# Fitting an antibody to a metallo-beta-lactamase domain-containing protein

The binder covers a surface of loops and short helical stretches on a bacterial metallo-beta-lactamase domain-containing protein. Exposed backbone, aromatic rings and charged side chains lie close together there. All structures and outcomes here are predictions drawn from modeled interfaces, and none is a measurement.

Target: MSFSLTEAPGHTAGCVLLGVDYGGHPTINRLVFAGDVVFAGSVGRTDLPGGSPAQMKTTLRDVVLELSDSSALLPGHGEQTTMAEQRANNPYLQPGFLRN

Starting antibody Fv: VH: QVQLVQSGAEVKKPGSSVKVSCKASGGTLSSMVIGWVRQAPGQGLEWVGSVIAYKGTTNYARKFQGRVTITADKSSNIAYMELTSLRFEDTAVYYCARESYQYEGSDGTAVPRFIYVWGQGTTVTVSS VL: QSALTQPPSASGSPGQSVTISCTGTYNNIGNGNPVSWYQQHAGKVPKLMIFEDNVQPSGVPDRFSGSKSGNTASLTVSGLQAEDEADYYCSSYDGSLDHLVFGGGTKLTVL

H: and L: mark the binder's heavy and light chains, and target residues have no prefix. Numbering is sequential along each chain. The starting antibody is the first lead.

## 1. L:Q56E

Q: L:Q56, in CDR-L2, grazes G96 and F97. What does the negative charge of L:Q56E bring?

A: Predicted affinity stays about level, and the current lead stands. The glutamate only brushes G96 and R99, forming no salt bridge with the arginine.

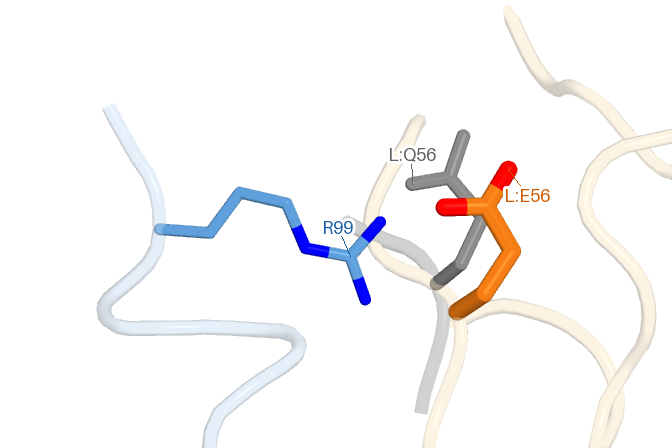
L:Q56E near R99, with the old side chain gray, the new one orange and target residues blue. Here and below, any dashes link polar atoms that lie close in one sampled model; the discussion ignores those that don't recur across predictions.

## 2. H:Y103F and H:D107G

Q: In CDR-H3, H:Y103 rests against F39, H77 and G78 and hydrogen-bonds to the G78 backbone, while H:D107 skims H77. How do H:Y103F and H:D107G fare together?

A: The design ranks about the same and is not kept. Phenylalanine loses the G78 contacts but holds F39 and H77, and glycine still skims H77. The hydroxyl appears dispensable, at least in this pairing.

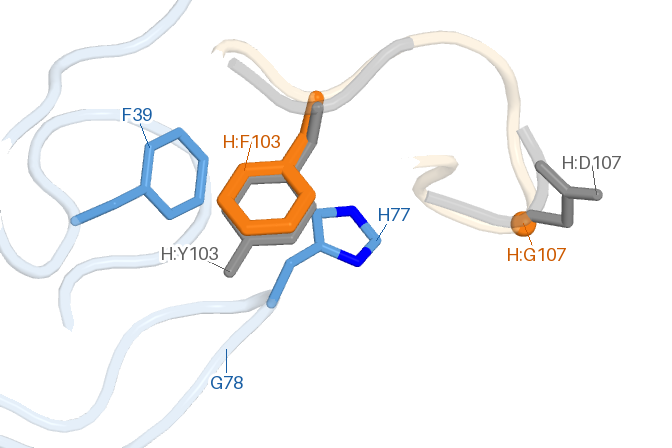
H:Y103F and H:D107G, with F39, H77 and G78.

## 3. H:Y101P

Q: H:Y101 hydrogen-bonds to the A40 backbone and, through its own backbone, to S42. What follows from H:Y101P?

A: Predicted affinity rises, making this the current lead. Proline gives up the A40 bond, keeps the S42 bond and packs against S42. H:R113 also gains hydrogen bonds to Y92 and the V43 backbone. Proline restricts backbone motion, so it may hold CDR-H3 in a shape that suits this loop.

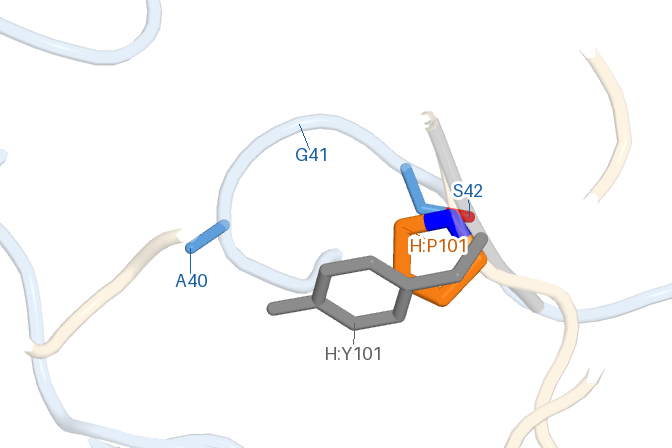
H:Y101P beside A40, G41 and S42.

## 4. H:Y116F

Q: H:Y116, at the end of CDR-H3, lies against P91. Does removing its hydroxyl with H:Y116F matter?

A: The substitution is expected to help and is carried forward. The ring still lies against P91, so the contacts do not explain the gain. Possibly a fully nonpolar ring sits more easily beside the proline.

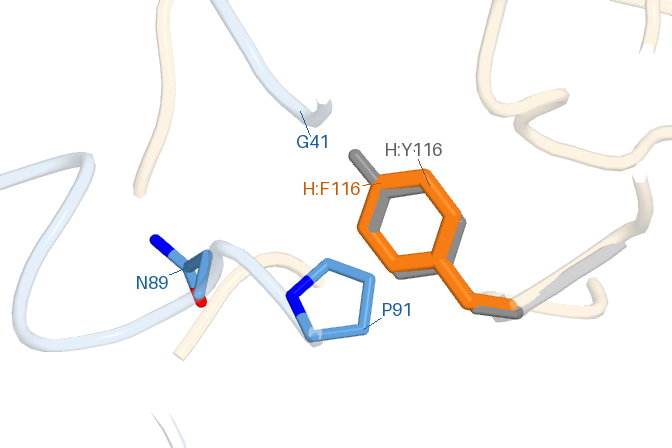
H:Y116F with G41, N89 and P91.

## 5. H:S30R and H:F116D

Q: H:S30, in CDR-H1, makes faint contact with E79, and H:F116 covers P91. What happens with H:S30R and H:F116D?

A: The pair comes out far behind in the prediction and is dropped. Arginine forms a salt bridge with E79, but aspartate has no stable contact. The binder shifts, gaining contacts at S42 and V43 while losing hydrogen bonds to E85 and N89. Losing the ring on P91 is a plausible cause, though the two effects cannot be separated.

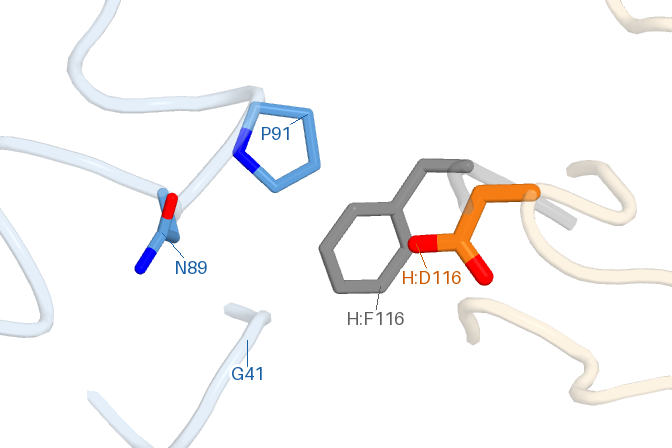
H:F116D with G41, N89 and P91.

## 6. H:R98E and H:G108R

Q: H:R98 lightly touches A40, G41 and N89, and H:G108 grazes H77. Where do H:R98E and H:G108R leave the design?

A: It is a much poorer predicted binder, and the current lead stays. Neither new residue keeps steady contact with the target. Such faint contacts hardly explain the drop, but reversing a charge or replacing a flexible glycine could distort CDR-H3.

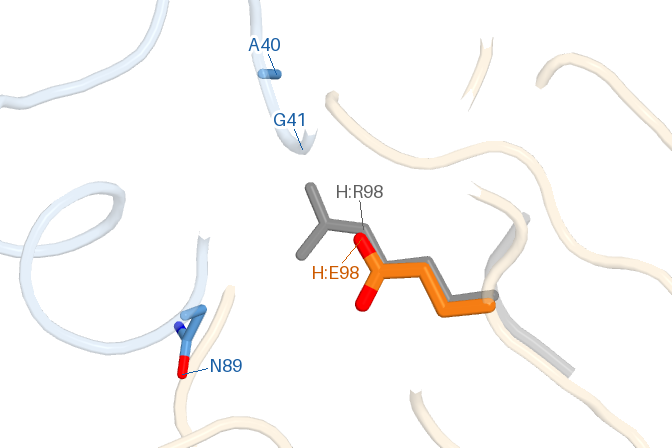
H:R98E near A40, G41 and N89.

## 7. H:P101Y

Q: H:P101 packs against S42 and bonds to it through the backbone. With H:F116 now present, what does returning to tyrosine through H:P101Y do?

A: The design ranks lower, so proline remains. Tyrosine keeps the backbone bond but loses the packing, which supports the idea that proline's compact ring fits this spot.

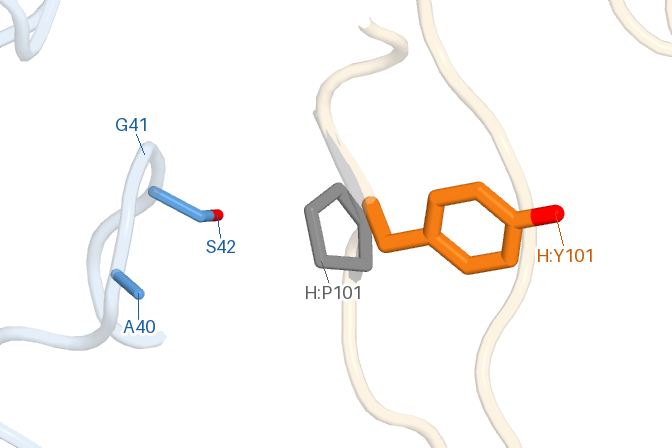
H:P101Y beside A40, G41 and S42.

## 8. H:S31K and H:Y103K

Q: H:S31 brushes A40, E79, Q80 and E85, while H:Y103 sits on F39 and H77. How do H:S31K and H:Y103K perform near these acidic residues?

A: Predicted affinity falls sharply, and both are discarded. The complex cannot be modeled with confidence, so there are no new contacts to read. A charged, flexible lysine is probably a poor replacement for a ring against F39, but H:S31K may share the responsibility.

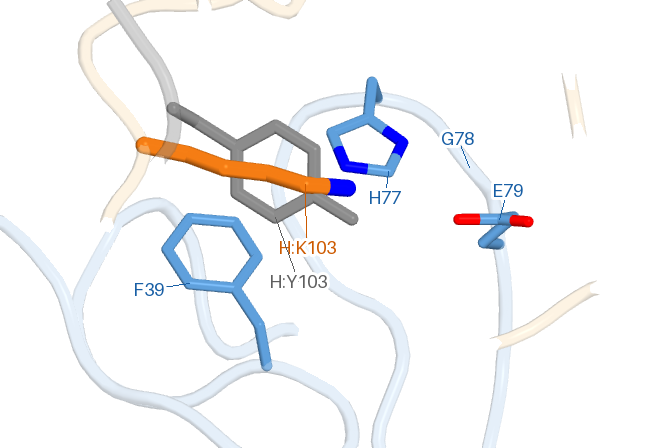
H:Y103K with F39, H77, G78 and E79.

## 9. H:T28Y and H:S100H

Q: H:T28 hydrogen-bonds to E85 through both side chain and backbone, and H:S100 bonds to the G41 backbone. What comes of the bulkier H:T28Y and H:S100H?

A: They are expected to hurt and are not adopted. Tyrosine only grazes E85, while histidine keeps the G41 bond and reaches P91. Contacts with N89, E85 and R45 appear elsewhere, but H:P101 stops packing on S42. The added bulk may disturb the fit, with neither substitution singled out.

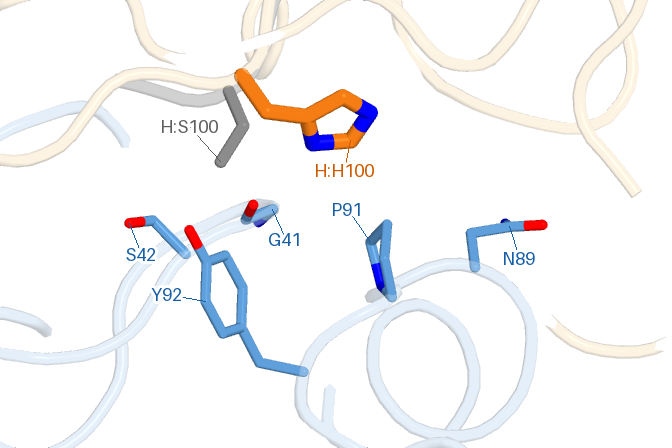
H:S100H with G41, S42, N89, P91 and Y92.

## 10. H:R113P

Q: H:R113 hydrogen-bonds to S42, Y92 and the V43 backbone, and also leans on Y92. What is the effect of another CDR-H3 proline, H:R113P?

A: The design ranks far lower, leaving the current lead in place. No reliable binding arrangement emerges. Proline cannot donate arginine's hydrogen bonds and may also bend the loop unfavorably here.

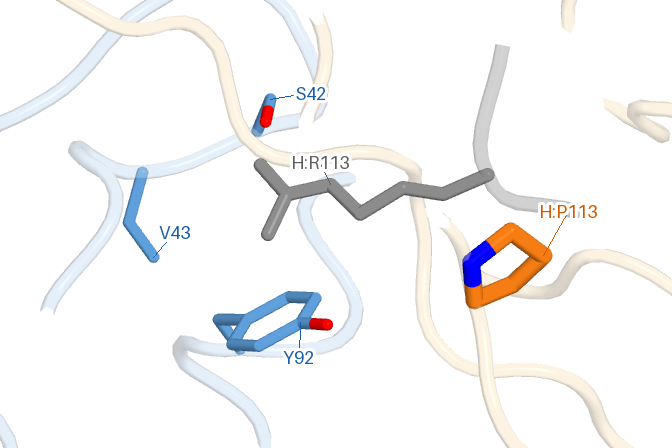
H:R113P with S42, V43 and Y92.

## 11. L:V55P and L:S58R

Q: In CDR-L2, L:V55 rests on F97, and L:S58 just reaches Q94 and P95. What do L:V55P and L:S58R change?

A: The pair comes out ahead in the prediction and joins the current lead. Proline stays on F97. Arginine hydrogen-bonds to the A88 backbone, packs on Q94 and bonds to Q94 through its own backbone. L:E52 gains contact with F97, while H:T28 loses its E85 bonds. Arginine's reach is an appealing explanation, but proline may contribute too.

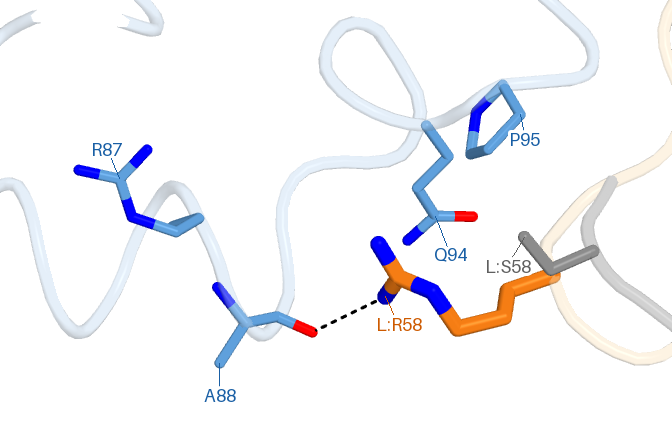
L:S58R with R87, A88, Q94 and P95.

## 12. H:Y54S

Q: H:Y54, in CDR-H2, lies over G78 and E79 and bonds to the G78 backbone. How does the smaller H:Y54S compare?

A: The prediction changes little, and tyrosine is retained. Serine still touches E79 but loses G78, suggesting that this ring and its hydrogen bond add little overall.

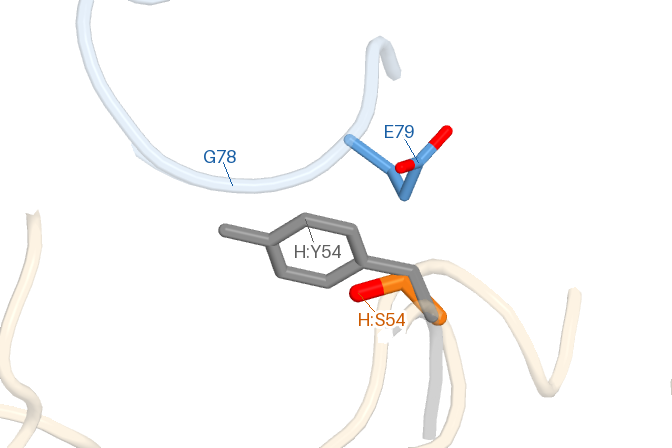
H:Y54S beside G78 and E79.

## 13. H:P101S

Q: H:P101 still packs on S42 and shares a hydrogen bond with it. What does the small, polar H:P101S offer?

A: It yields a poorer predicted binder and is set aside. Like tyrosine, serine keeps the backbone bond without the packing. With both a large and a small replacement behind, proline's shape and rigidity seem more important than size alone.

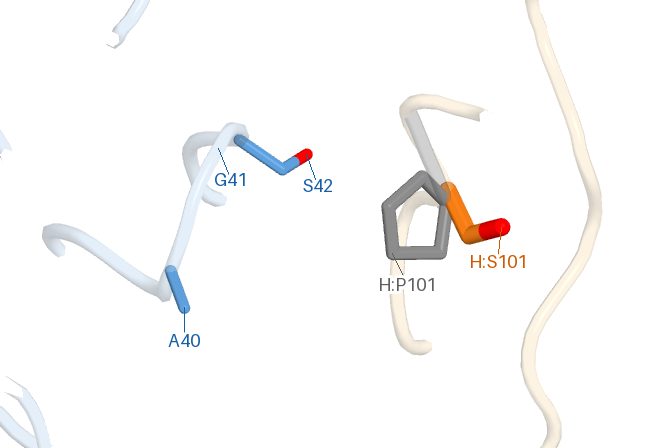
H:P101S beside A40, G41 and S42.

## 14. H:Y103L

Q: H:Y103 spans F39 and H77. How does the nonpolar, branched side chain of H:Y103L serve here?

A: Predicted affinity falls steeply, so tyrosine stays. Leucine touches F39 but loses H77. Since the phenylalanine design held level, this site likely needs a flat ring broad enough to meet both.

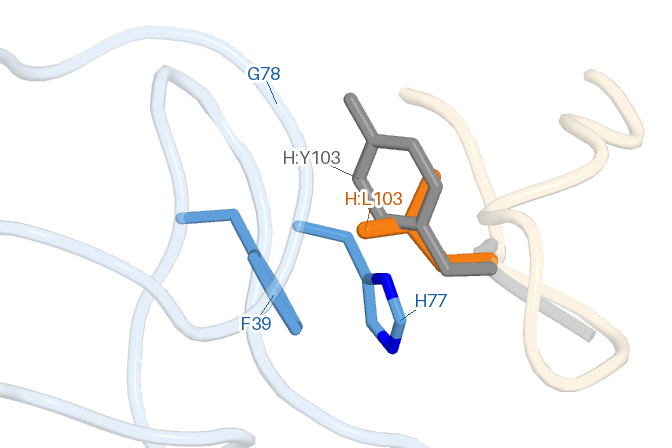
H:Y103L with F39, H77 and G78.

## 15. L:F51G and L:R58K

Q: The framework residue L:F51 nestles against P91, Y92 and F97, while L:R58 engages A88 and Q94. What results from L:F51G and L:R58K?

A: The design falls far behind in the prediction and is not kept. Its placement on the target is too uncertain to assign contacts. Glycine presumably leaves a hole among the three rings, and lysine may not reproduce arginine's bonding, but their shares are unknown.

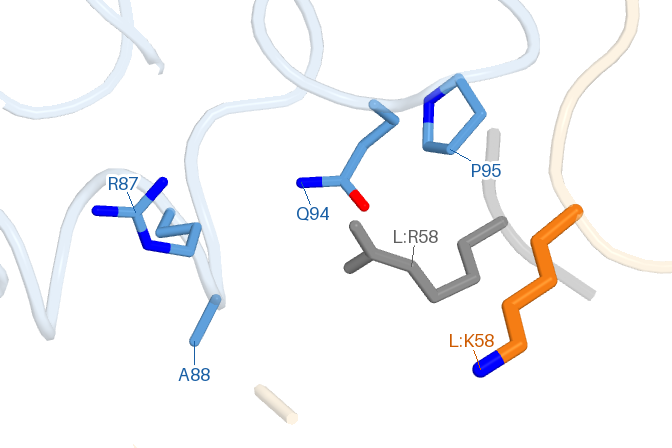
L:R58K with R87, A88, Q94 and P95.

## What the predictions favor

Design 11 is the best overall, carrying H:Y101P, H:Y116F, L:V55P and L:S58R. It is a far better predicted binder than the start, with a confidently modeled interface.

Final sequence: VH: QVQLVQSGAEVKKPGSSVKVSCKASGGTLSSMVIGWVRQAPGQGLEWVGSVIAYKGTTNYARKFQGRVTITADKSSNIAYMELTSLRFEDTAVYYCARESPQYEGSDGTAVPRFIFVWGQGTTVTVSS VL: QSALTQPPSASGSPGQSVTISCTGTYNNIGNGNPVSWYQQHAGKVPKLMIFEDNPQPRGVPDRFSGSKSGNTASLTVSGLQAEDEADYYCSSYDGSLDHLVFGGGTKLTVL

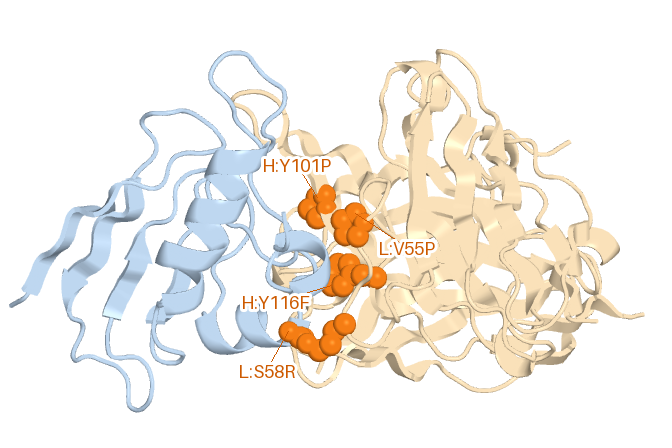
The final complex, with the target pale blue, the binder pale orange and side chains that differ from the start as orange spheres.

The predictions favor rings against the target's rings: an aromatic at H:103 across F39 and H77, and phenylalanine at H:116 on P91. H:F114 and L:F51 also cover P91 and Y92, though neither was changed on its own. At S42, proline at H:101 outranks both tyrosine and serine.

On the light chain, the favored pair is proline at L:55 against F97 and arginine at L:58 reaching A88 and Q94. Arginine is also preferred to proline at H:113, although its target contacts are not evident in the final model. H:S100 bonds to G41, and H:E104 forms a salt bridge with R45 whose value was never tested. H:54 and L:56 tolerate the replacements tried.

The predictions argue against stripping the rings from H:103, H:116 or L:51, and against reversing the charge at H:98 while replacing H:G108, although much of that evidence comes from paired substitutions. A new salt bridge or hydrogen bond is not enough when the surrounding packing is lost.